Target, adenosylcobinamide kinase from Desulfomicrobiaceae: MVELILGGAASGKSRFAVERLLSFPHPVFLATGKAHDLGFREQIEAHRRERPEHLPVVECGVHLAAALRSLQGTSVLVESLDFWAFAALDAGVWSAESAALMDVVENWRQGRLLMVSQEMGLSPLVMDAGARRLARALGGLHQKLAAVCQHVYLVVAGLPQTLK

Starting nanobody, numbered sequentially along its chain: QVQLVESGGRLVQTGGSLRLSCAASGDTSGIDVMGWFRQAPGKEREFVAAIHREFGFTYYADSVAGRFTISRDNAKNTVALQMNSLKPEDTAIYYCAAGRLVLRLDQADYWGQGTQVTVSS

Computed backbone of the complex, before any changes:
């Protein structure tokens, strides 16, 4: 089961995603940057008292697809596609890494895959050229992902809305 | 067959540091991930850290993130766990584990015999 969780900055998308991850067996947090350490620790600690299973945290850099392949059969939260896309574009590997991600997602058979990403298309008025390039790359990827995901959520003001 | 041999466990004071090592020997062709579990007295064995041999992805339990660092030396088929800012709750037998993935007990194909780490107050 593969899910896409979209939202703007400070939308509550990460909190919703973590709550959802921790309801599934064998949770793994996959960080695409170094922002894995802050607010979610308190939420995870509360769940640890109810479920003593530890939550592994993985840092993958630009190699998101390879990291996901090694995690098949687990419940994985990717936080986040926008950080990963920025890094992959900067490193010049976007086309290869985005195609590899689509292959992994299309063949995700067991466990849950939750992917958090920023919805950038609803605020186009104040962006530099780099932000526009990222927004176009992510928007294209989101359309491809939404076509194959079983569930798509948009989180606004802390409230998840089902799009699919 | 794979054999895993741990070393480096000892007594250290709170706030101290310790480096564990694990050497793998034999046919390691089926091993993608090597890592560490620990078992404190009266508790179940729990995941600590792991590293992917090919890609170098690091996996950490949330309880040790920021304090422990796992590293690899593929030429020697070894992994090392640098443990900093040690606390009494880190006292445990530390076991090396290896397999396709080793984030849970049921995923590890191979285990070492363990090395004792004791953190005094």
């Amino acid at each position: 089961m593969v899910e896409l969780i979209l939202g703007g900055a400070a939308s509550g998308k990460s909190r919703f995603a973590v709550e959802r991850l921790l309801s599934f067996p064998h949770p793994v947090f996959l960080a695409t940057g170094k922002a894995h350490d802050l607010g979610f620790r308190e939420q995870i600690e509360a769940h640890r008292r109810e479920r003593p299973e530890h939550l592994p945290v993985v840092e993958c850099g630009v190699h998101l697809a390879a990291a996901l392949r090694s995690l098949q059969g687990t419940s994985v939260l990717v936080e986040s596609l926008d950080f990963w896309a920025f890094a992959a574009l900067d490193a010049g590997v976007w086309s290869a890494e985005s195609a590899a991600l689509m292959d992994v997602v299309e063949n995700w058979r067991q466990g849950r895959l939750l992917m958090v990403s920023q919805e950038m298309g609803l605020s186009p008025l104040v962006m530099d050229a780099g932000a526009r390039r990222l927004a176009r790359a992510l928007g294209g990827l989101h359309q491809k992902l939404a076509a194959v995901c079983q569930h798509v959520y948009l989180v606004v003001a802390g409230l998840p809305q089902t799009l699919k | 067959q794979v054999q895993l041999v741990e070393s480096g466990g000892r007594l250290v004071q709170t706030g101290g540091s310790l480096r564990l090592s694990c050497a793998a020997s034999g046919d390691t062709s089926g091993i993608d991930v090597m890592g560490w579990f620990r078992q404190a007295p009266g508790k179940e064995r729990e995941f600590v850290a792991a590293i992917h041999r090919e890609f170098g992805f690091t996996y950490y339990a949330d309880s040790v993130a920021g304090r422990f660092t796992i590293s690899r030396d593929n030429a020697k088929n070894t992994v090392a766990l640098q443990m900093n800012s040690l606390k009494p709750e880190d006292t445990a037998i530390y076991y090396c584990a290896a397999g396709r993935l080793v984030l849970r007990l049921d995923q590890a194909d191979y285990w070492g015999q363990g090395t004792q780490v004791t953190v005094s107050s």

The target site centred on a strand running from Pro56 to Glu59, with His26, Val28 and His54 nearby and a helix bearing Ala66, Ala67, Ser70 and Leu71. The nanobody met it through CDR2, CDR3 and framework residues. All structures and binding effects here were computed, not measured, and may be mistaken.

## Design 1

Tyr59 to Asn with Arg104 to Ile appeared to impair predicted binding severely. In CDR2, Tyr59 had lain against target Val58 and hydrogen-bonded to Ser70, while Arg104 in CDR3 had rested on target His26. The variant could not be docked reliably, and neither substitution could be singled out.

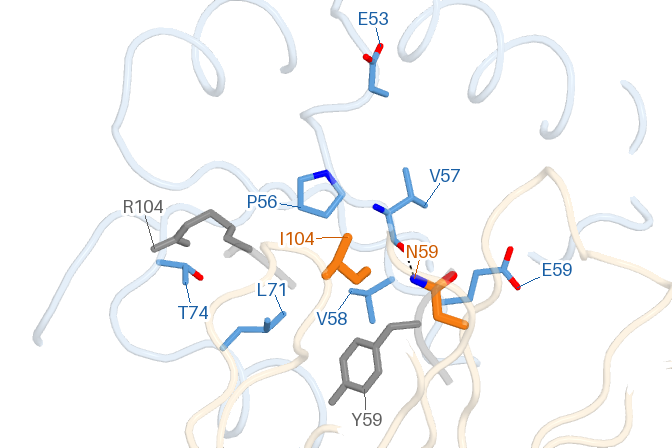
Tyr59 to Asn and Arg104 to Ile near target Glu53, Val58 and Leu71, with old side chains gray, new ones orange and target residues blue. Throughout, dashed lines are the polar contacts of just the one model drawn; the discussion ignores those that don't recur across predictions.

## Design 2

His52 to Asn, Leu101 to Asn and Arg104 to Lys were together predicted to bind far worse than the current lead, still the starting nanobody. His52 had only grazed target Ser70, whereas Leu101 had covered Ser70 and Leu71. A polar amide may have suited that partly hydrophobic spot poorly, but no dependable model emerged.

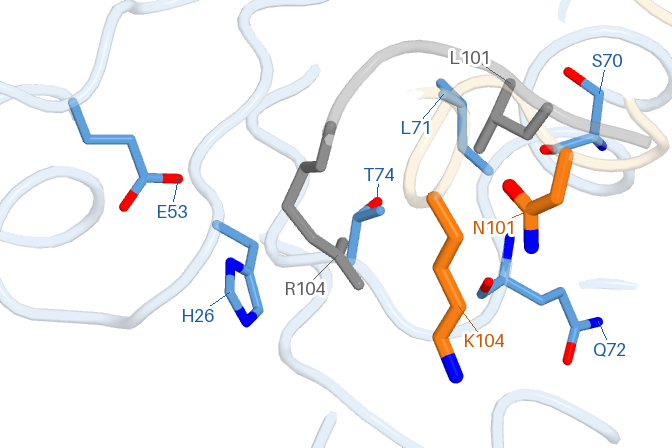
Leu101 to Asn and Arg104 to Lys, overlaid on the earlier pose near target His26, Ser70 and Leu71.

## Design 3

Thr58 to Ala gave a stronger predicted binder and became the current lead. This CDR2 threonine had formed a backbone hydrogen bond with target Glu59, while alanine merely brushed Val57, Val58 and Glu59. The contacts did not explain the gain.

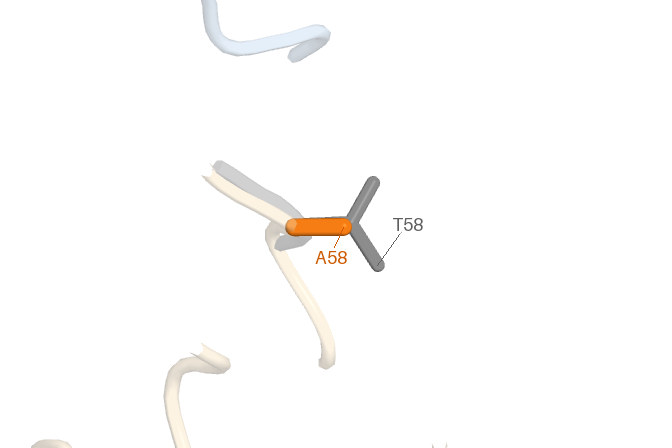
Thr58 to Ala, with no target residue close enough to draw.

## Design 4

When Phe55 to Tyr was introduced, modelled binding held roughly steady, and the lead was unchanged. Both rings sat against target Ala66, so the added hydroxyl seemed to matter little.

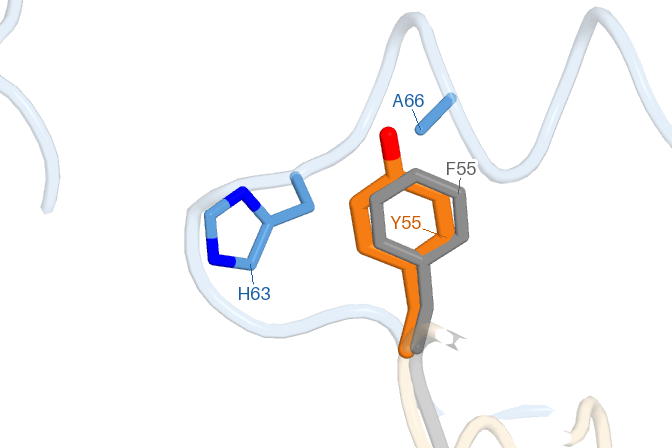
Phe55 to Tyr beside target His63 and Ala66.

## Design 5

For His52 to Asp, Phe55 to Tyr and Tyr59 to Ser, the computed outcome was strongly negative. The variant had no trustworthy placement. Tyr55 alone had been tolerated, which suggested trouble from the new charge at 52, the loss of Tyr59's ring against target Val58, or the combination.

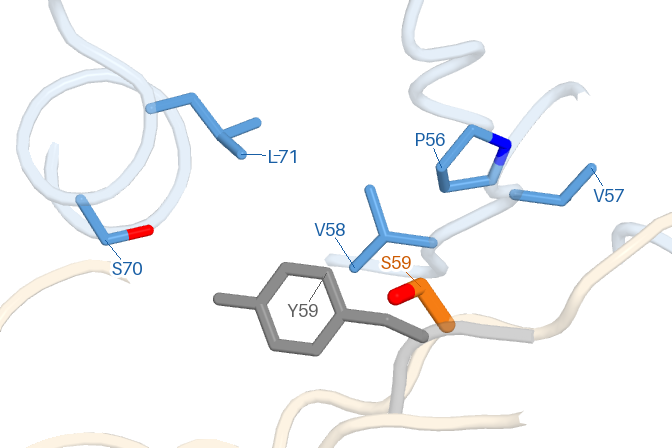
Tyr59 to Ser, overlaid on the earlier pose near target Val57, Val58 and Ser70.

## Design 6

With Phe57 to Tyr, Leu101 to Met and Arg104 to Lys, the nanobody was expected to bind much worse than the lead. Phe57 had nestled among target Cys60, His63, Ala66 and Ala67, where a hydroxyl might have been hard to accommodate. Arg104's hydrogen bond to target His26 was also at stake, and without a credible pose the cause stayed open.

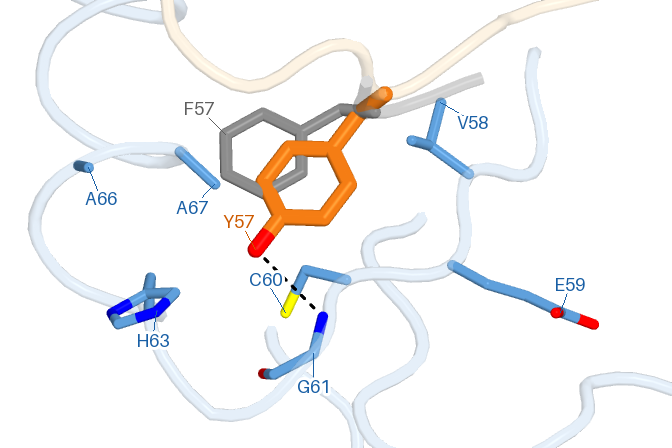
Phe57 to Tyr among target Cys60, His63, Ala66 and Ala67.

## Design 7

Val33 to Ala with Tyr59 to Ser appeared to improve modelled binding, and both were carried forward. Position 33, in CDR1, made no lasting target contact either way. Ser59 stayed against target Val58 and hydrogen-bonded to the backbone of Val57, instead of reaching Ser70 as tyrosine had.

Elsewhere, binder Arg100 gained hydrogen bonds to the backbone of target Ser70 and Gln72, and Leu103 reached Val28, while framework residues Phe47, Tyr60 and Ala61 lost contacts. Neither substitution could take sole credit, but Tyr59's ring was evidently dispensable in this setting.

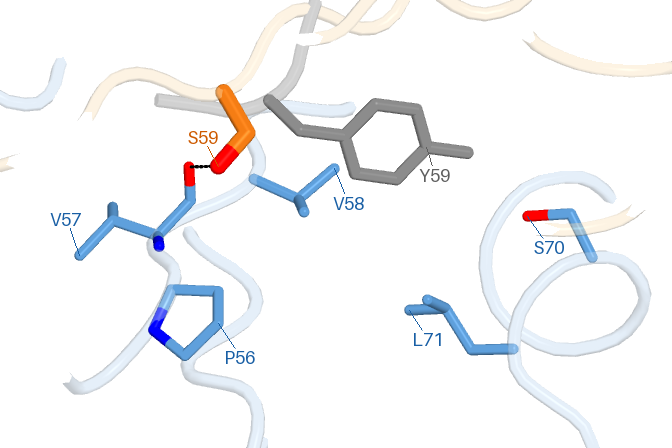
Tyr59 to Ser near target Val57, Val58 and Ser70.

## Design 8

Arg100 to Pro was judged far worse than the current lead in predicted binding. Arginine's hydrogen bonds to the backbone of target Ser70 and Gln72 disappeared, and proline made no consistent contact. Its rigid ring may also have distorted CDR3.

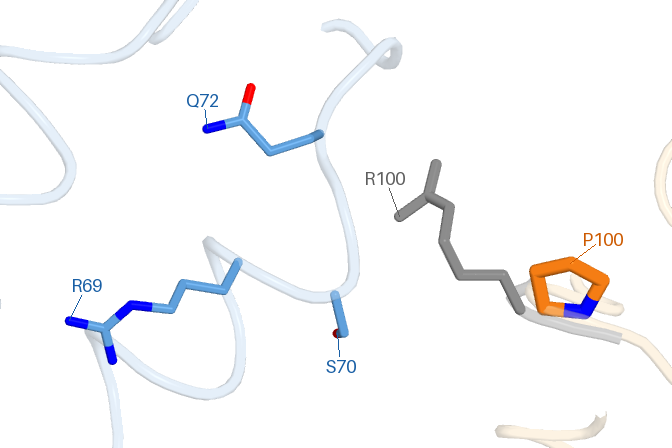
Arg100 to Pro near target Arg69, Ser70 and Gln72.

## Design 9

Phe55 to Tyr with Leu103 to Lys made a much weaker predicted binder, with no convincing pose. Leu103 had occupied a hydrophobic patch formed by target Val28, Pro56 and Val58. Since Tyr55 had been neutral earlier, placing a charge on that patch was the likelier cause.

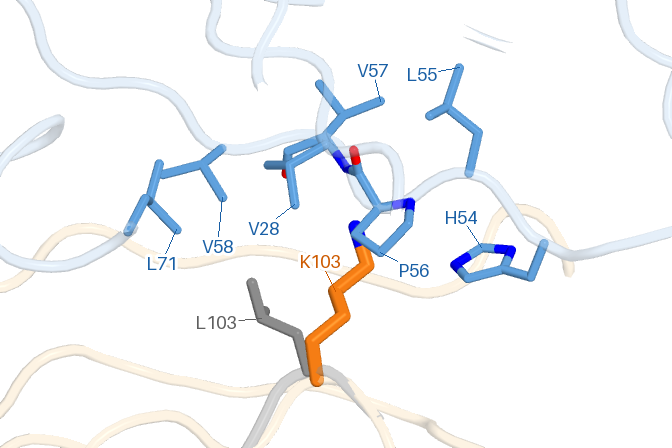
Leu103 to Lys, overlaid on the earlier pose near target Val28, Pro56 and Val58.

## Design 10

When Phe55 to Leu and Ser59 to Val were introduced, computed binding declined sharply, and the docking became uncertain. Leucine removed the aromatic ring from target Ala66, and valine lacked the hydroxyl available for bonding to the target Val57 backbone. Either could have contributed.

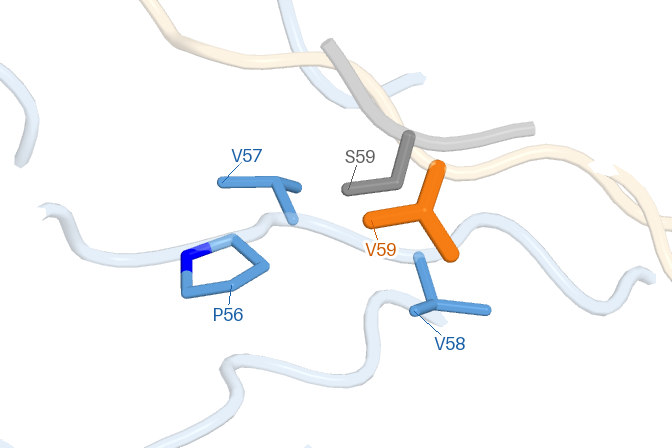
Ser59 to Val beside target Pro56, Val57 and Val58.

## Design 11

For Leu101 to Asn alone, the predicted outcome was strongly negative. In the lead, leucine only skimmed target Ser70, Leu71, Gln72 and Thr74, yet the variant could not be placed with confidence. Such light contacts hardly explained the loss, though leucine may have shielded Leu71 or supported CDR3's shape.

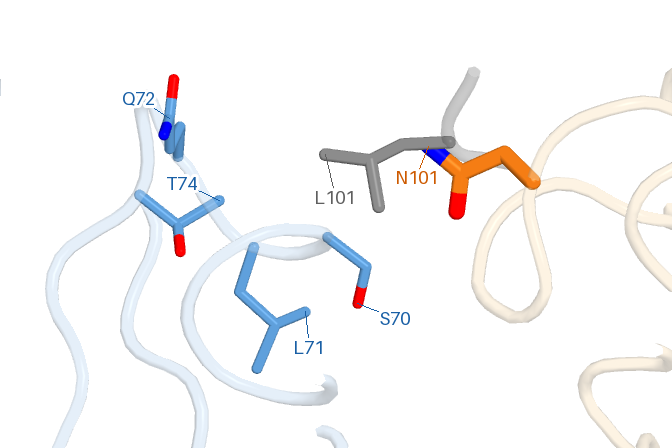
Leu101 to Asn near target Ser70, Leu71, Gln72 and Thr74.

## Design 12

Relative to the lead, Leu103 to Glu was expected to bind far worse, and no reliable complex was found. Target Val28, Pro56 and Val58 offered no side chain to compensate a buried carboxylate. Together with the lysine variant, this suggested that the patch disfavored either charge.

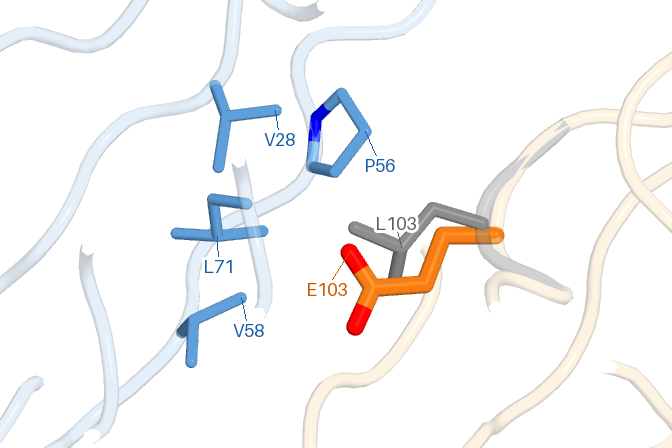
Leu103 to Glu, overlaid on the earlier pose near target Val28, Pro56 and Val58.

## Design 13

Ala58 to Phe appeared to have little effect on predicted binding, so alanine stayed. Phenylalanine leaned on target Glu59 and restored the backbone hydrogen bond there, while binder Asp62 lost contact with target Arg48. The position seemed to have room for bulk without rewarding it.

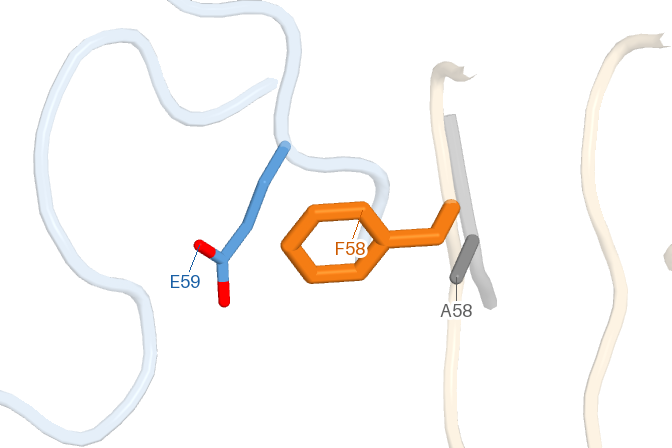
Ala58 to Phe beside target Glu59.

## Design 14

Phe57 to Leu with Arg104 to Ser was judged far worse in computed binding and lacked a dependable pose. Phe57 had spanned target Val58, Cys60, His63, Ala66 and Ala67. Arg104 had lain on target His26 and Pro56 and hydrogen-bonded to the Pro27 backbone. Both replacements were smaller and plausibly left gaps, but their effects could not be separated.

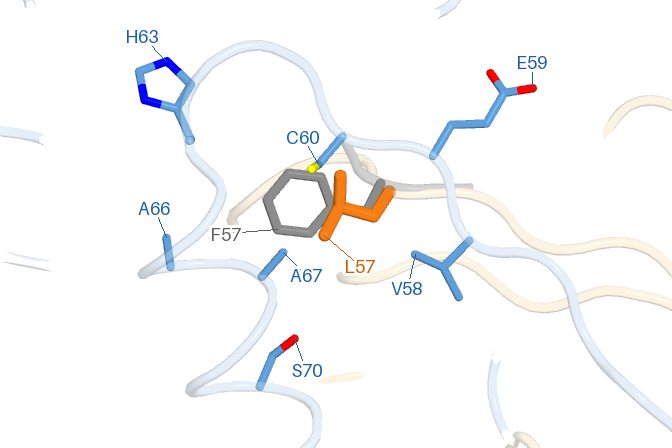
Phe57 to Leu among target Val58, Cys60, His63, Ala66 and Ala67.

## Design 15

His52 to Asp, Phe55 to Tyr and Val102 to Ile gave a stronger predicted binder, and all were kept. Asp52 gave up histidine's slight touch on target Ser70, Tyr55 contacted His63 as well as Ala66, and position 102 still had no steady target contact.

The pose shifted. Framework Glu46 hydrogen-bonded to target His54 and Phe47 returned to Pro56, while Ser59's bond to Val57, Arg100's bond to Ser70 and Asp62's packing on Arg48 were lost. No single substitution could be credited. Asp52, Tyr55 and Ser59 had fared badly together in design 5, so their value apparently depended on accompanying Ala33, Ile102 or both.

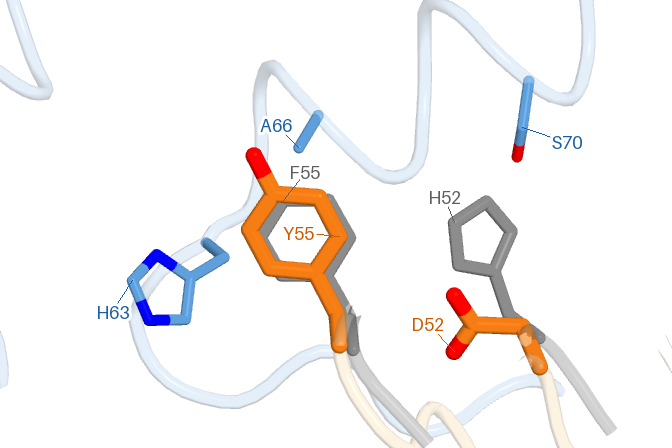
Phe55 to Tyr and His52 to Asp near target His63, Ala66 and Ser70.

## What the predictions favored

Design 15 was the best overall, with a confidently modelled interface and far better predicted binding than the start. It carried Ala33, Asp52, Tyr55, Ala58, Ser59 and Ile102.

Final sequence: QVQLVESGGRLVQTGGSLRLSCAASGDTSGIDAMGWFRQAPGKEREFVAAIDREYGFASYADSVAGRFTISRDNAKNTVALQMNSLKPEDTAIYYCAAGRLILRLDQADYWGQGTQVTVSS

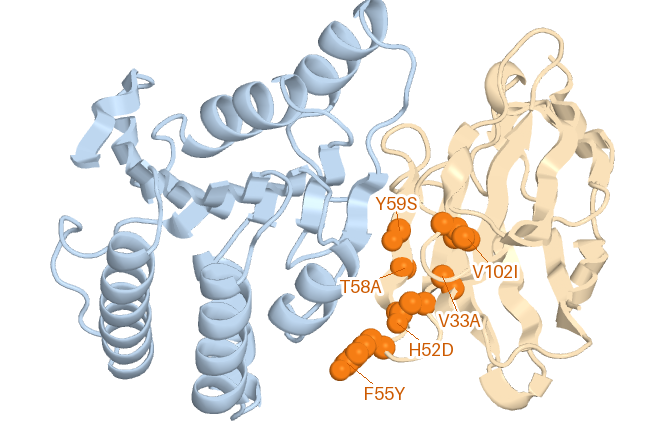
The final complex, with the target pale blue, the binder pale orange and side chains that differ from the start as orange spheres.

The predictions favored a binder whose backbone paired with the target strand, with Ala58, Tyr60 and Asp62 bonding to target Glu59, Val57 and Leu55. Polar framework side chains added support: Asp62 formed a salt bridge with target Arg48, and Glu46 and Ser63 hydrogen-bonded to His54.

Against the target helix, the models favored an aromatic ring at binder position 55, Phe57 among Cys60, His63, Ala66 and Ala67, and Leu101 on Leu71. Hydrophobic Leu103 suited target Val28 and Pro56, and Arg104 suited His26, although positions 57 and 104 were never changed alone. Small residues served at 58 and, in the right context, at 59. The clearest things to avoid were a charge at 103, polar asparagine at 101 and proline at 100.